Designing a nanobody against a Variovorax protein

The target is the virulence factor membrane-bound polymerase C-terminal domain-containing protein from Variovorax sp., possibly just one domain of it. The binding site spans helices and their adjoining loops.

Target sequence: MLLFQNTVRFAELTTTELTPQNAAYINALAKDMLHFSPEPRVVSQLLDSAVLLGRTDEVAFYSARYKAAFPQAYAQWLKSEKLPRQSLGPLQ

Starting nanobody (VHH): QVQLVESGGGLVQAGGSLRLSCAVSGRTLSKYVIGWFRQAPGKEREFVAGIRWSDGKTYVADSAKGRFTISRDNAKNSVYLQMDSLKPEDTALYYCAAVEVSPRLAEFLEDAYDYWGQGTQVTVSS

Backbone model:
């Protein structure tokens, strides 16, 4: 409900590079943000962090909902996971 | 092209063991993750275990941890799923699948996998 704090948390979530060291923090932040901004970038960070953490049930649960709610974004997210970054080109 | 053939399924009593095999042909495996998925009647297909060929890193679903072990045999281009302490809820059609590794590969998702075997049935009686 605190608009300024949620804007800051959203920016942190969407701009922070995901690493093994911060994956648990990013995952928790993404879950919190789903209440305020249930949109593809938030779900993508949740899923990417869950994959790094090896949380297979969590990946299954949220990926099914991502696919159902945002099918085009899910397809793009899935394609990004399967391709090297350089194959997406500079115009992504 | 990658081709996968599963074998080793069958009927087993609860508490028993089975070893599933996945023979892989067609391409050099060093760029691939090989995964096992299963589908119980009336349920969605779910990840069981996977192995990255290049370094042998394994991933095991929470439902299978401590009971299932995935391994590989480089000489035979084969992946094995050793299933111990089997339960009736492990009854399913088990599939072997393959996908080329990427930096952000989601090995736990069936949608990520490009190549699939025909499946082998595992039935666990109580």
């Amino acid at each position: 409900m605190l608009l300024f704090q949620n804007t800051v948390r959203f920016a942190e979530l969407t701009t922070t590079e995901l690493t093994p060291q911060n994956a648990a923090y990013i995952n928790a932040l993404a879950k919190d943000m789903l209440h305020f901004s249930p949109e593809p970038r938030v779900v993508s960070q949740l899923l990417d962090s869950a994959v790094l953490l090896g949380r297979t049930d969590e990946v299954a649960f949220y990926s099914a909902r991502y696919k159902a709610a945002f099918p085009q974004a899910y397809a793009q997210w899935l394609k990004s996971e399967k391709l090297p970054r350089q194959s997406l080109g500079p115009l992504q | 092209q990658v081709q996968l053939v599963e074998s080793g399924g069958g009927l087993v009593q609860a508490g028993g063991s089975l070893r599933l095999s996945c023979a892989v042909s067609g391409r050099t495996l060093s760029k691939y993750v090989i995964g096992w998925f299963r589908q119980a009647p009336g349920k969605e297909r779910e990840f069981v275990a996977g192995i990255r060929w290049s370094d042998g890193k394994t991933y095991v679903a929470d439902s299978a941890k401590g009971r299932f072990t995935i391994s590989r045999d480089n000489a035979k281009n084969s992946v094995y799923l050793q299933m111990d302490s089997l339960k009736p809820e492990d009854t399913a059609l088990y599939y072997c699948a393959a996908v080329e590794v990427s930096p952000r590969l989601a090995e736990f998702l069936e949608d990520a996998y490009d190549y699939w075997g025909q499946g082998t049935q595992v039935t666990v009686s109580s």

Numbering is sequential along each chain, and every substitution is in the binder. All structures and binding changes here are computed, not measured. Each mutant is compared with the parent, the best design so far, and is carried forward only if it improves on it.

1. L109->E alters a CDR3 leucine resting against target V59, S63 and W77. Is this mutant affinity-enhancing, affinity-reducing or neutral? Prediction: Affinity-reducing. No reliable pose emerges, plausibly because a charge is costly to bury in this largely nonpolar patch.

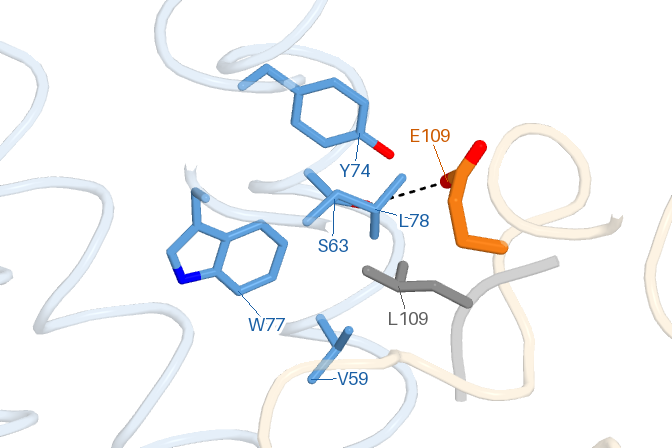
L109->E, with the old side chain gray, the new one orange, and target residues including V59, S63 and W77 blue. These views use one predicted model apiece and draw its polar contacts as dashes; the discussion ignores those that don't recur across predictions.

2. K57->R replaces a CDR2 lysine with no consistent target contact. True or false: this mutant would outperform the parent. Prediction: True, and it becomes the parent. The arginine only grazes target P90, too little to explain the gain.

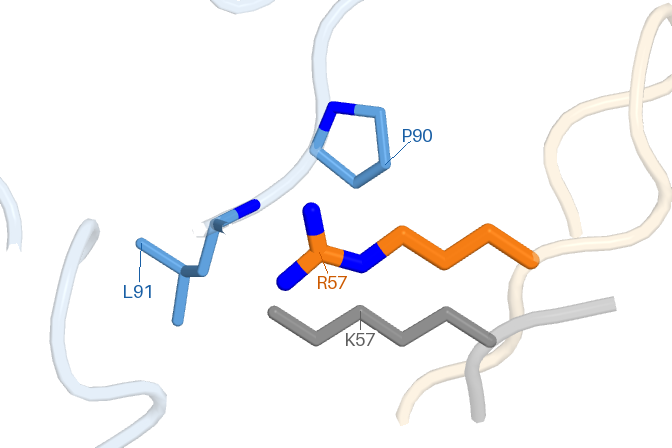
K57->R with target P90 and L91.

3. A106->K + L109->I changes a CDR3 alanine that brushes target V51 and W77, and the leucine against target V59, S63 and W77. Does this leave binding intact? Prediction: Yes, and it improves it, so both are kept. K106 forms a salt bridge with target D48 and lies against W77 and L78, while I109 keeps the leucine's partners. Binder framework D62 gains hydrogen bonds to the target backbone at T56 and D57. Lysine's charged tip and nonpolar stem seem well suited here, but neither substitution is tested alone.

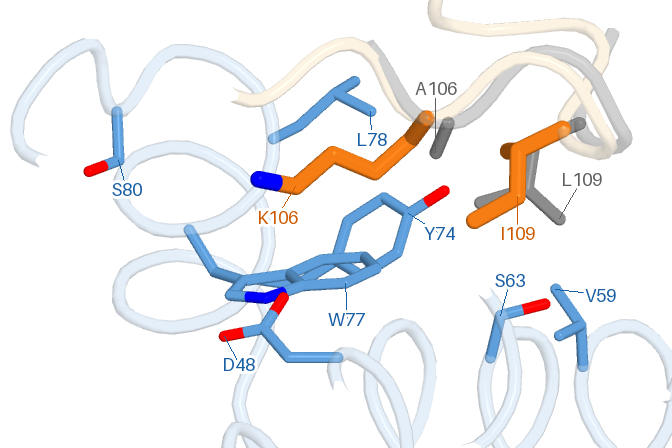
A106->K + L109->I with target D48, V59, S63, W77 and L78.

4. R104->L + E107->M replaces two CDR3 residues: an arginine that pairs with target D48 and touches E81, and a glutamate that grazes target V51. True or false: this would cost some binding. Prediction: True, binding weakens. The pose shifts, L104 meets target L88, M107 has no consistent partner, and binder D62 loses its new hydrogen bonds. Either substitution could be responsible.

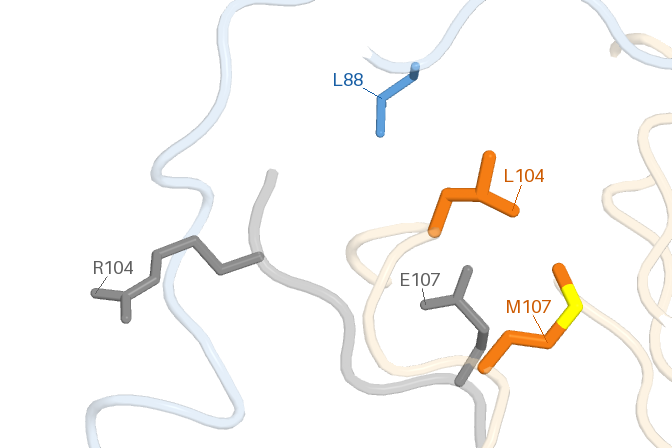
R104->L + E107->M with target L88, the old binder overlaid on the new pose.

5. K106->I + I109->W changes the lysine contacting target D48, W77 and L78, and the isoleucine against target V59, S63 and W77. Is affinity enhanced, reduced or unchanged? Prediction: Greatly reduced. No dependable pose is found. Tryptophan may be too bulky, and isoleucine cannot form a salt bridge, but their effects cannot be separated.

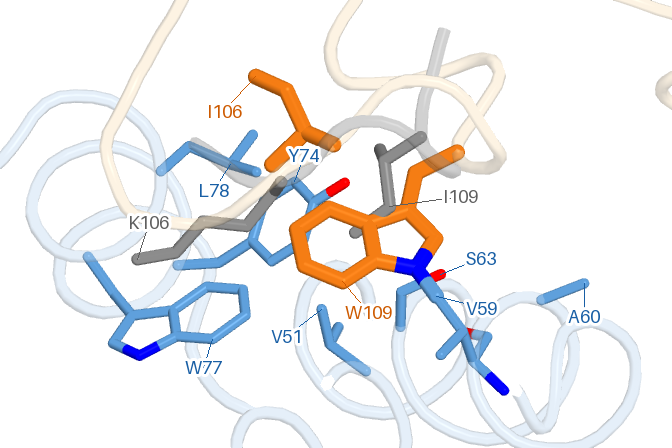
K106->I + I109->W with target V59, S63, W77 and L78.

6. F108->L replaces a CDR3 ring lying on target V51, G54, T56 and V59. True or false: this mutant would bind better than the parent. Prediction: False, it would fall far short. Leucine keeps the other partners but misses V51. Binder D62 loses hydrogen bonds, and binder I109 loses target S63. The broad ring probably fills this surface and helps seat the surrounding interface.

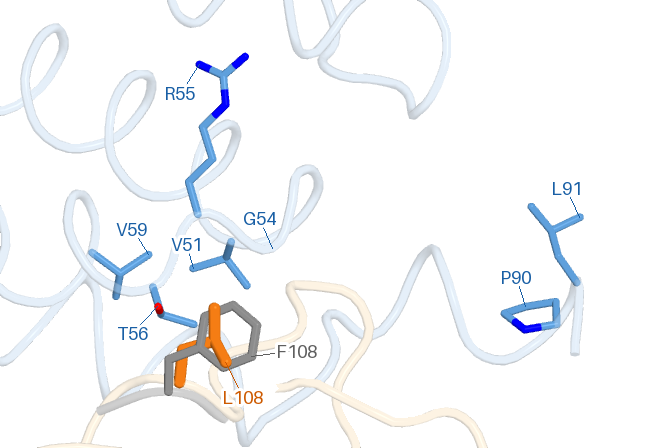
F108->L with target V51, G54, T56 and V59.

7. R57->W changes the CDR2 arginine, which has no consistent contact in this parent. Does binding stay intact? Prediction: No, it is impaired. Tryptophan only skims target L88, G89 and P90, while the pose shifts and binder D62 loses hydrogen bonds to target T56 and D57. The bulky ring may disturb the fit while adding little.

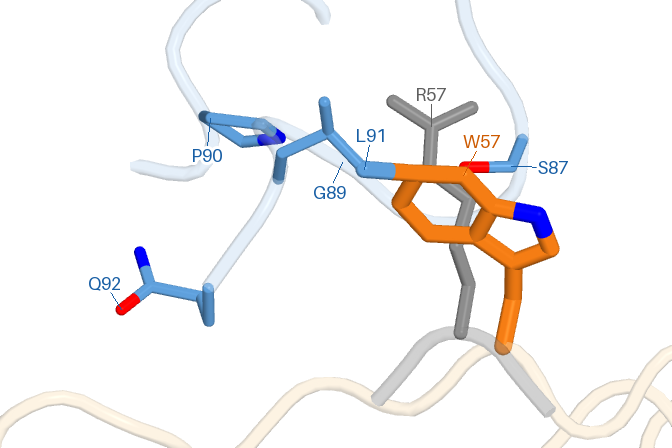
R57->W with target G89, P90 and L91.

8. P103->F + A112->Q replaces CDR3 residues that lightly touch target E81 and L78, respectively. True or false: some binding would be lost. Prediction: True, it would. F103 finds no lasting contact, while Q112 rests on target L78 and hydrogen-bonds to its backbone. Binder D62 again loses hydrogen bonds. Removing proline may loosen the loop, though the pair leaves the cause open.

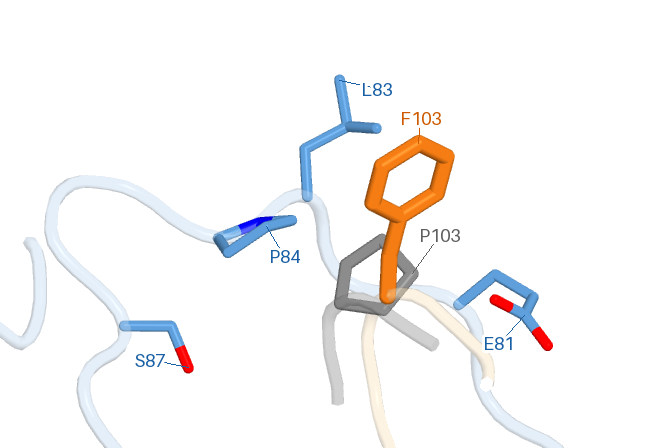
P103->F with target E81, L83 and P84.

9. E107->N puts a shorter, uncharged side chain where glutamate grazes target V51. Is this affinity-enhancing, affinity-reducing or neutral? Prediction: About neutral, so the parent stays. Asparagine also just brushes V51, suggesting that neither contributes much in this pose. Binder K106 trades its salt bridge to target D48 for a hydrogen bond to the target W77 backbone.

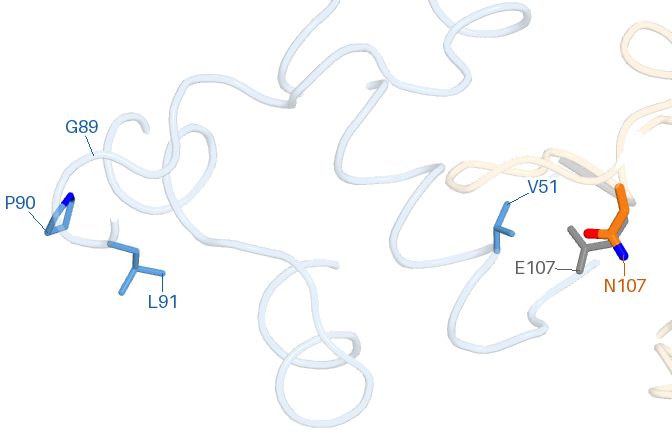
E107->N with target V51, G89 and P90.

10. R104->G removes the side chain that pairs with target D48 and touches E81. True or false: this mutant would outperform the parent. Prediction: True, and it is carried forward. Glycine lightly touches target S80 through L83. In a shifted pose, binder K106 gains contacts with target L83 and the W77 backbone, and binder V33 reaches target L88, although binder D62 loses hydrogen bonds. Glycine's flexibility may allow a fit worth more than the salt bridge.

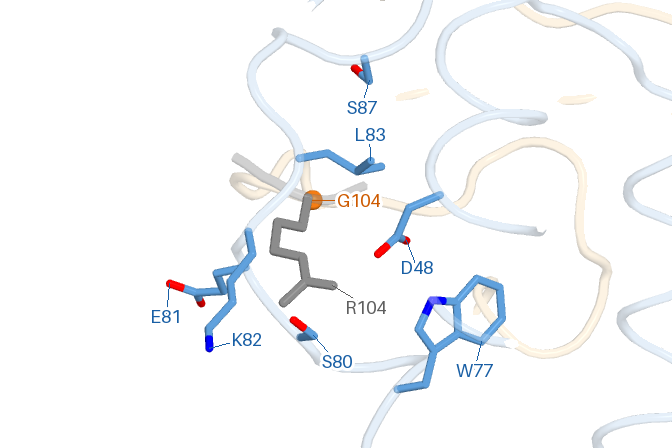
R104->G with target D48 and S80 through L83.

11. R52->F replaces a CDR2 arginine that hydrogen-bonds to target Q86 and the S87 backbone. Does this leave binding intact? Prediction: Yes, essentially untouched, and the parent stays. The ring lies on target L88, and binder D62 regains contact with target D57, while several other packing contacts disappear. Gains and losses appear to cancel.

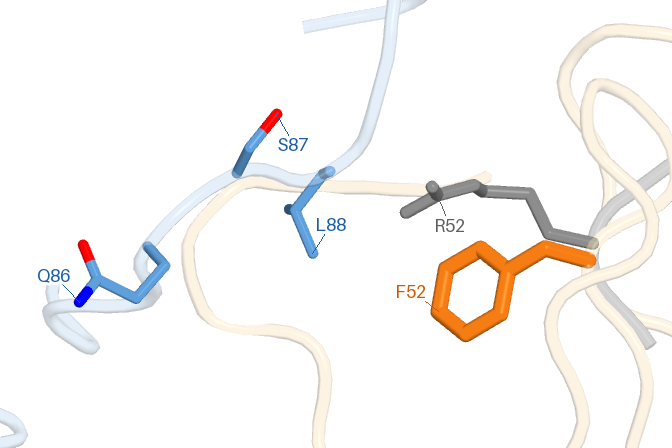
R52->F with target Q86, S87 and L88.

12. K106->R + D111->N alters two charged CDR3 residues. The lysine now touches target W77, L78 and L83 and hydrogen-bonds to the W77 and S80 backbone. The aspartate forms a salt bridge with target K67 and a hydrogen bond with Y74. True or false: this would cost binding. Prediction: True, and heavily. The mutant cannot be placed reliably. Asparagine lacks the charge to pair with K67, and arginine's larger head may fit poorly, so either could matter.

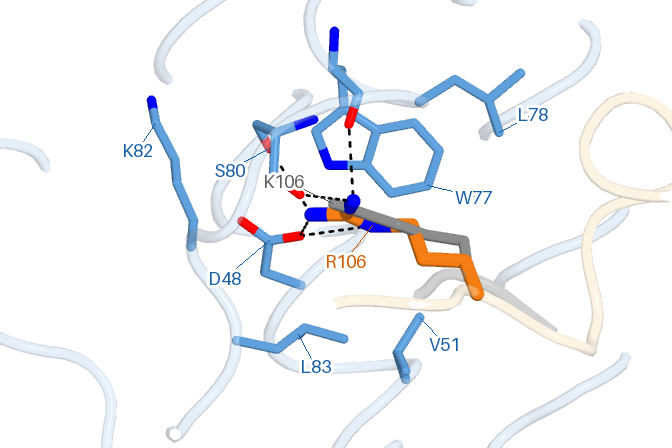
K106->R with target W77, L78, S80 and L83.

13. R57->I + E107->F replaces two residues that now touch target L88 and hydrogen-bond to its backbone. The arginine also meets target P90, while the glutamate touches target S87 and pairs with R85. Does affinity rise, fall or hold? Prediction: It falls. I57 rests on target L88 and G89, and F107 on target Q86 through L88. Nonpolar packing apparently fails to repay the lost polar bonds.

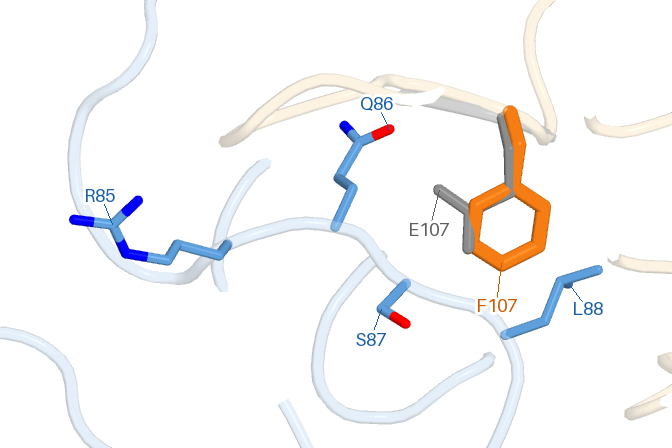
E107->F with target R85 through L88.

14. G104->D + I109->F changes the glycine brushing target S80 through L83, and the isoleucine against target V59, S63 and W77. True or false: this mutant would beat the parent. Prediction: False, it would underperform badly. No credible pose results. Phenylalanine may crowd the patch, or aspartate may be repelled by target D48 and E81.

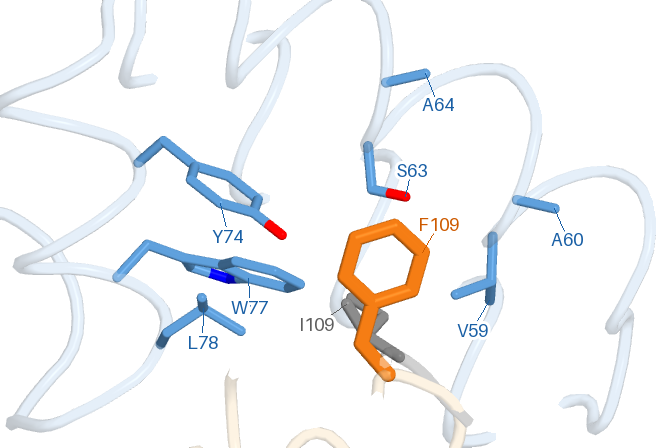
I109->F with target V59, S63, Y74 and W77.

15. P103->R + E107->Q replaces the proline resting on target E81 and the glutamate engaging target R85, S87 and L88. Does binding stay intact? Prediction: Yes, and it improves, making this the parent. The pose shifts, R103 hydrogen-bonds to the target L78 backbone, and Q107 merely grazes target V51. Binder D62 gains hydrogen bonds to target T56 and D57. This reseating may explain the gain, which cannot be assigned to either substitution.

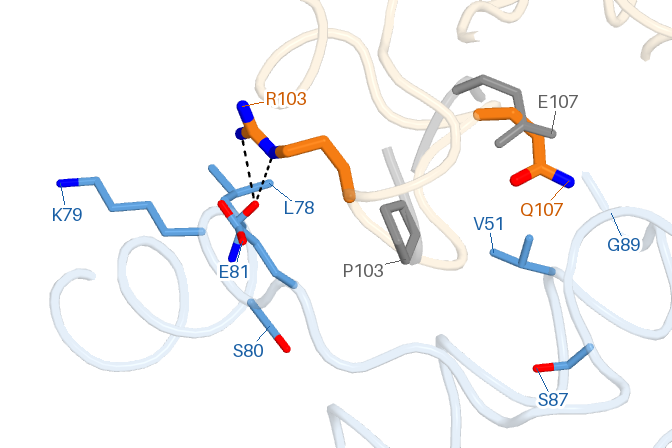
P103->R + E107->Q with target V51, L78, K79 and E81.

16. G104->Y adds a large side chain where glycine skims target S80, K82 and L83. True or false: this would cost some binding. Prediction: False; it gains binding and is kept. Tyrosine lies against target L52, K82, L83 and P84. Binder R103 now touches target K79, although it and binder K106 each lose a hydrogen bond. The ring probably fills space between the target's helix and loop.

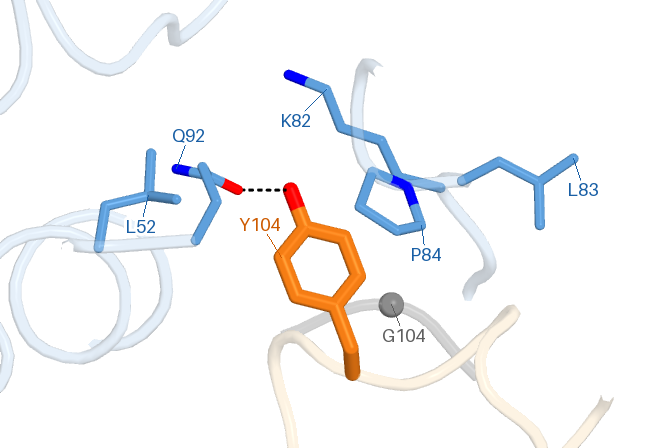
G104->Y with target L52, K82, L83 and P84.

17. Q107->Y + F108->N changes the glutamine grazing target V51 and the ring on target V51, G54, T56 and V59. Is this affinity-enhancing, affinity-reducing or neutral? Prediction: Strongly affinity-reducing. In a shifted pose, both new residues contact only target T56, which loses contacts with binder F47, A61 and D62. Removing the ring at 108 is a likely cause, given mutant 6, though Y107 may contribute.

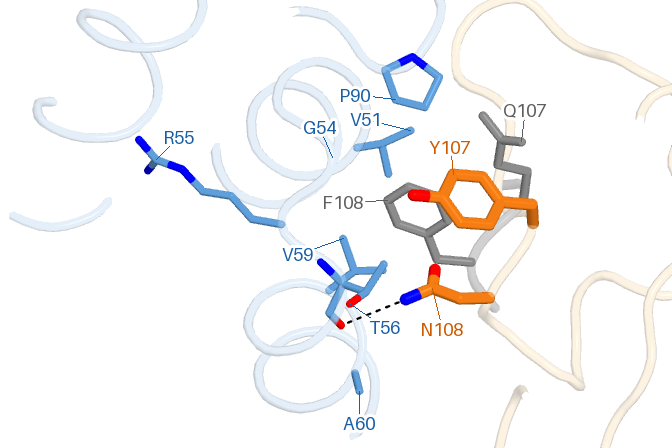
Q107->Y + F108->N with target V51, G54, T56 and V59.

The best design is mutant 16, predicted to bind far better than the starting nanobody, with a confidently modelled interface. It carries K57->R + P103->R + R104->Y + A106->K + E107->Q + L109->I.

Final sequence: QVQLVESGGGLVQAGGSLRLSCAVSGRTLSKYVIGWFRQAPGKEREFVAGIRWSDGRTYVADSAKGRFTISRDNAKNSVYLQMDSLKPEDTALYYCAAVEVSRYLKQFIEDAYDYWGQGTQVTVSS

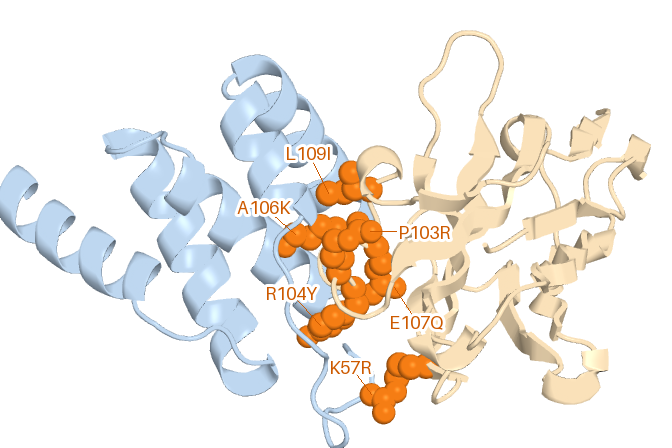
The final complex, with the target pale blue, the binder pale orange, and side chains that differ from the start as orange spheres.

The predictions favor an interface carried by the binder's CDR3. They prefer phenylalanine at 108 over target V51, G54, T56 and V59, and a medium aliphatic residue at 109 against target V59, S63 and W77. Tyrosine at 104 spans target L52 and the K82 to P84 loop. Lysine at 106 complements target D48 and W77, and aspartate at 111 complements target K67 and Y74, although neither is tested alone. Arginine is favored at binder 57, for unclear reasons. Binder framework residues F47, A61 and D62 add support around target T56.

The predictions disfavor smaller side chains at binder 108, a negative charge at 109 and tryptophan at 57. Large rings at 109 and loss of the charge at 111 also look risky, though that evidence comes only from paired substitutions.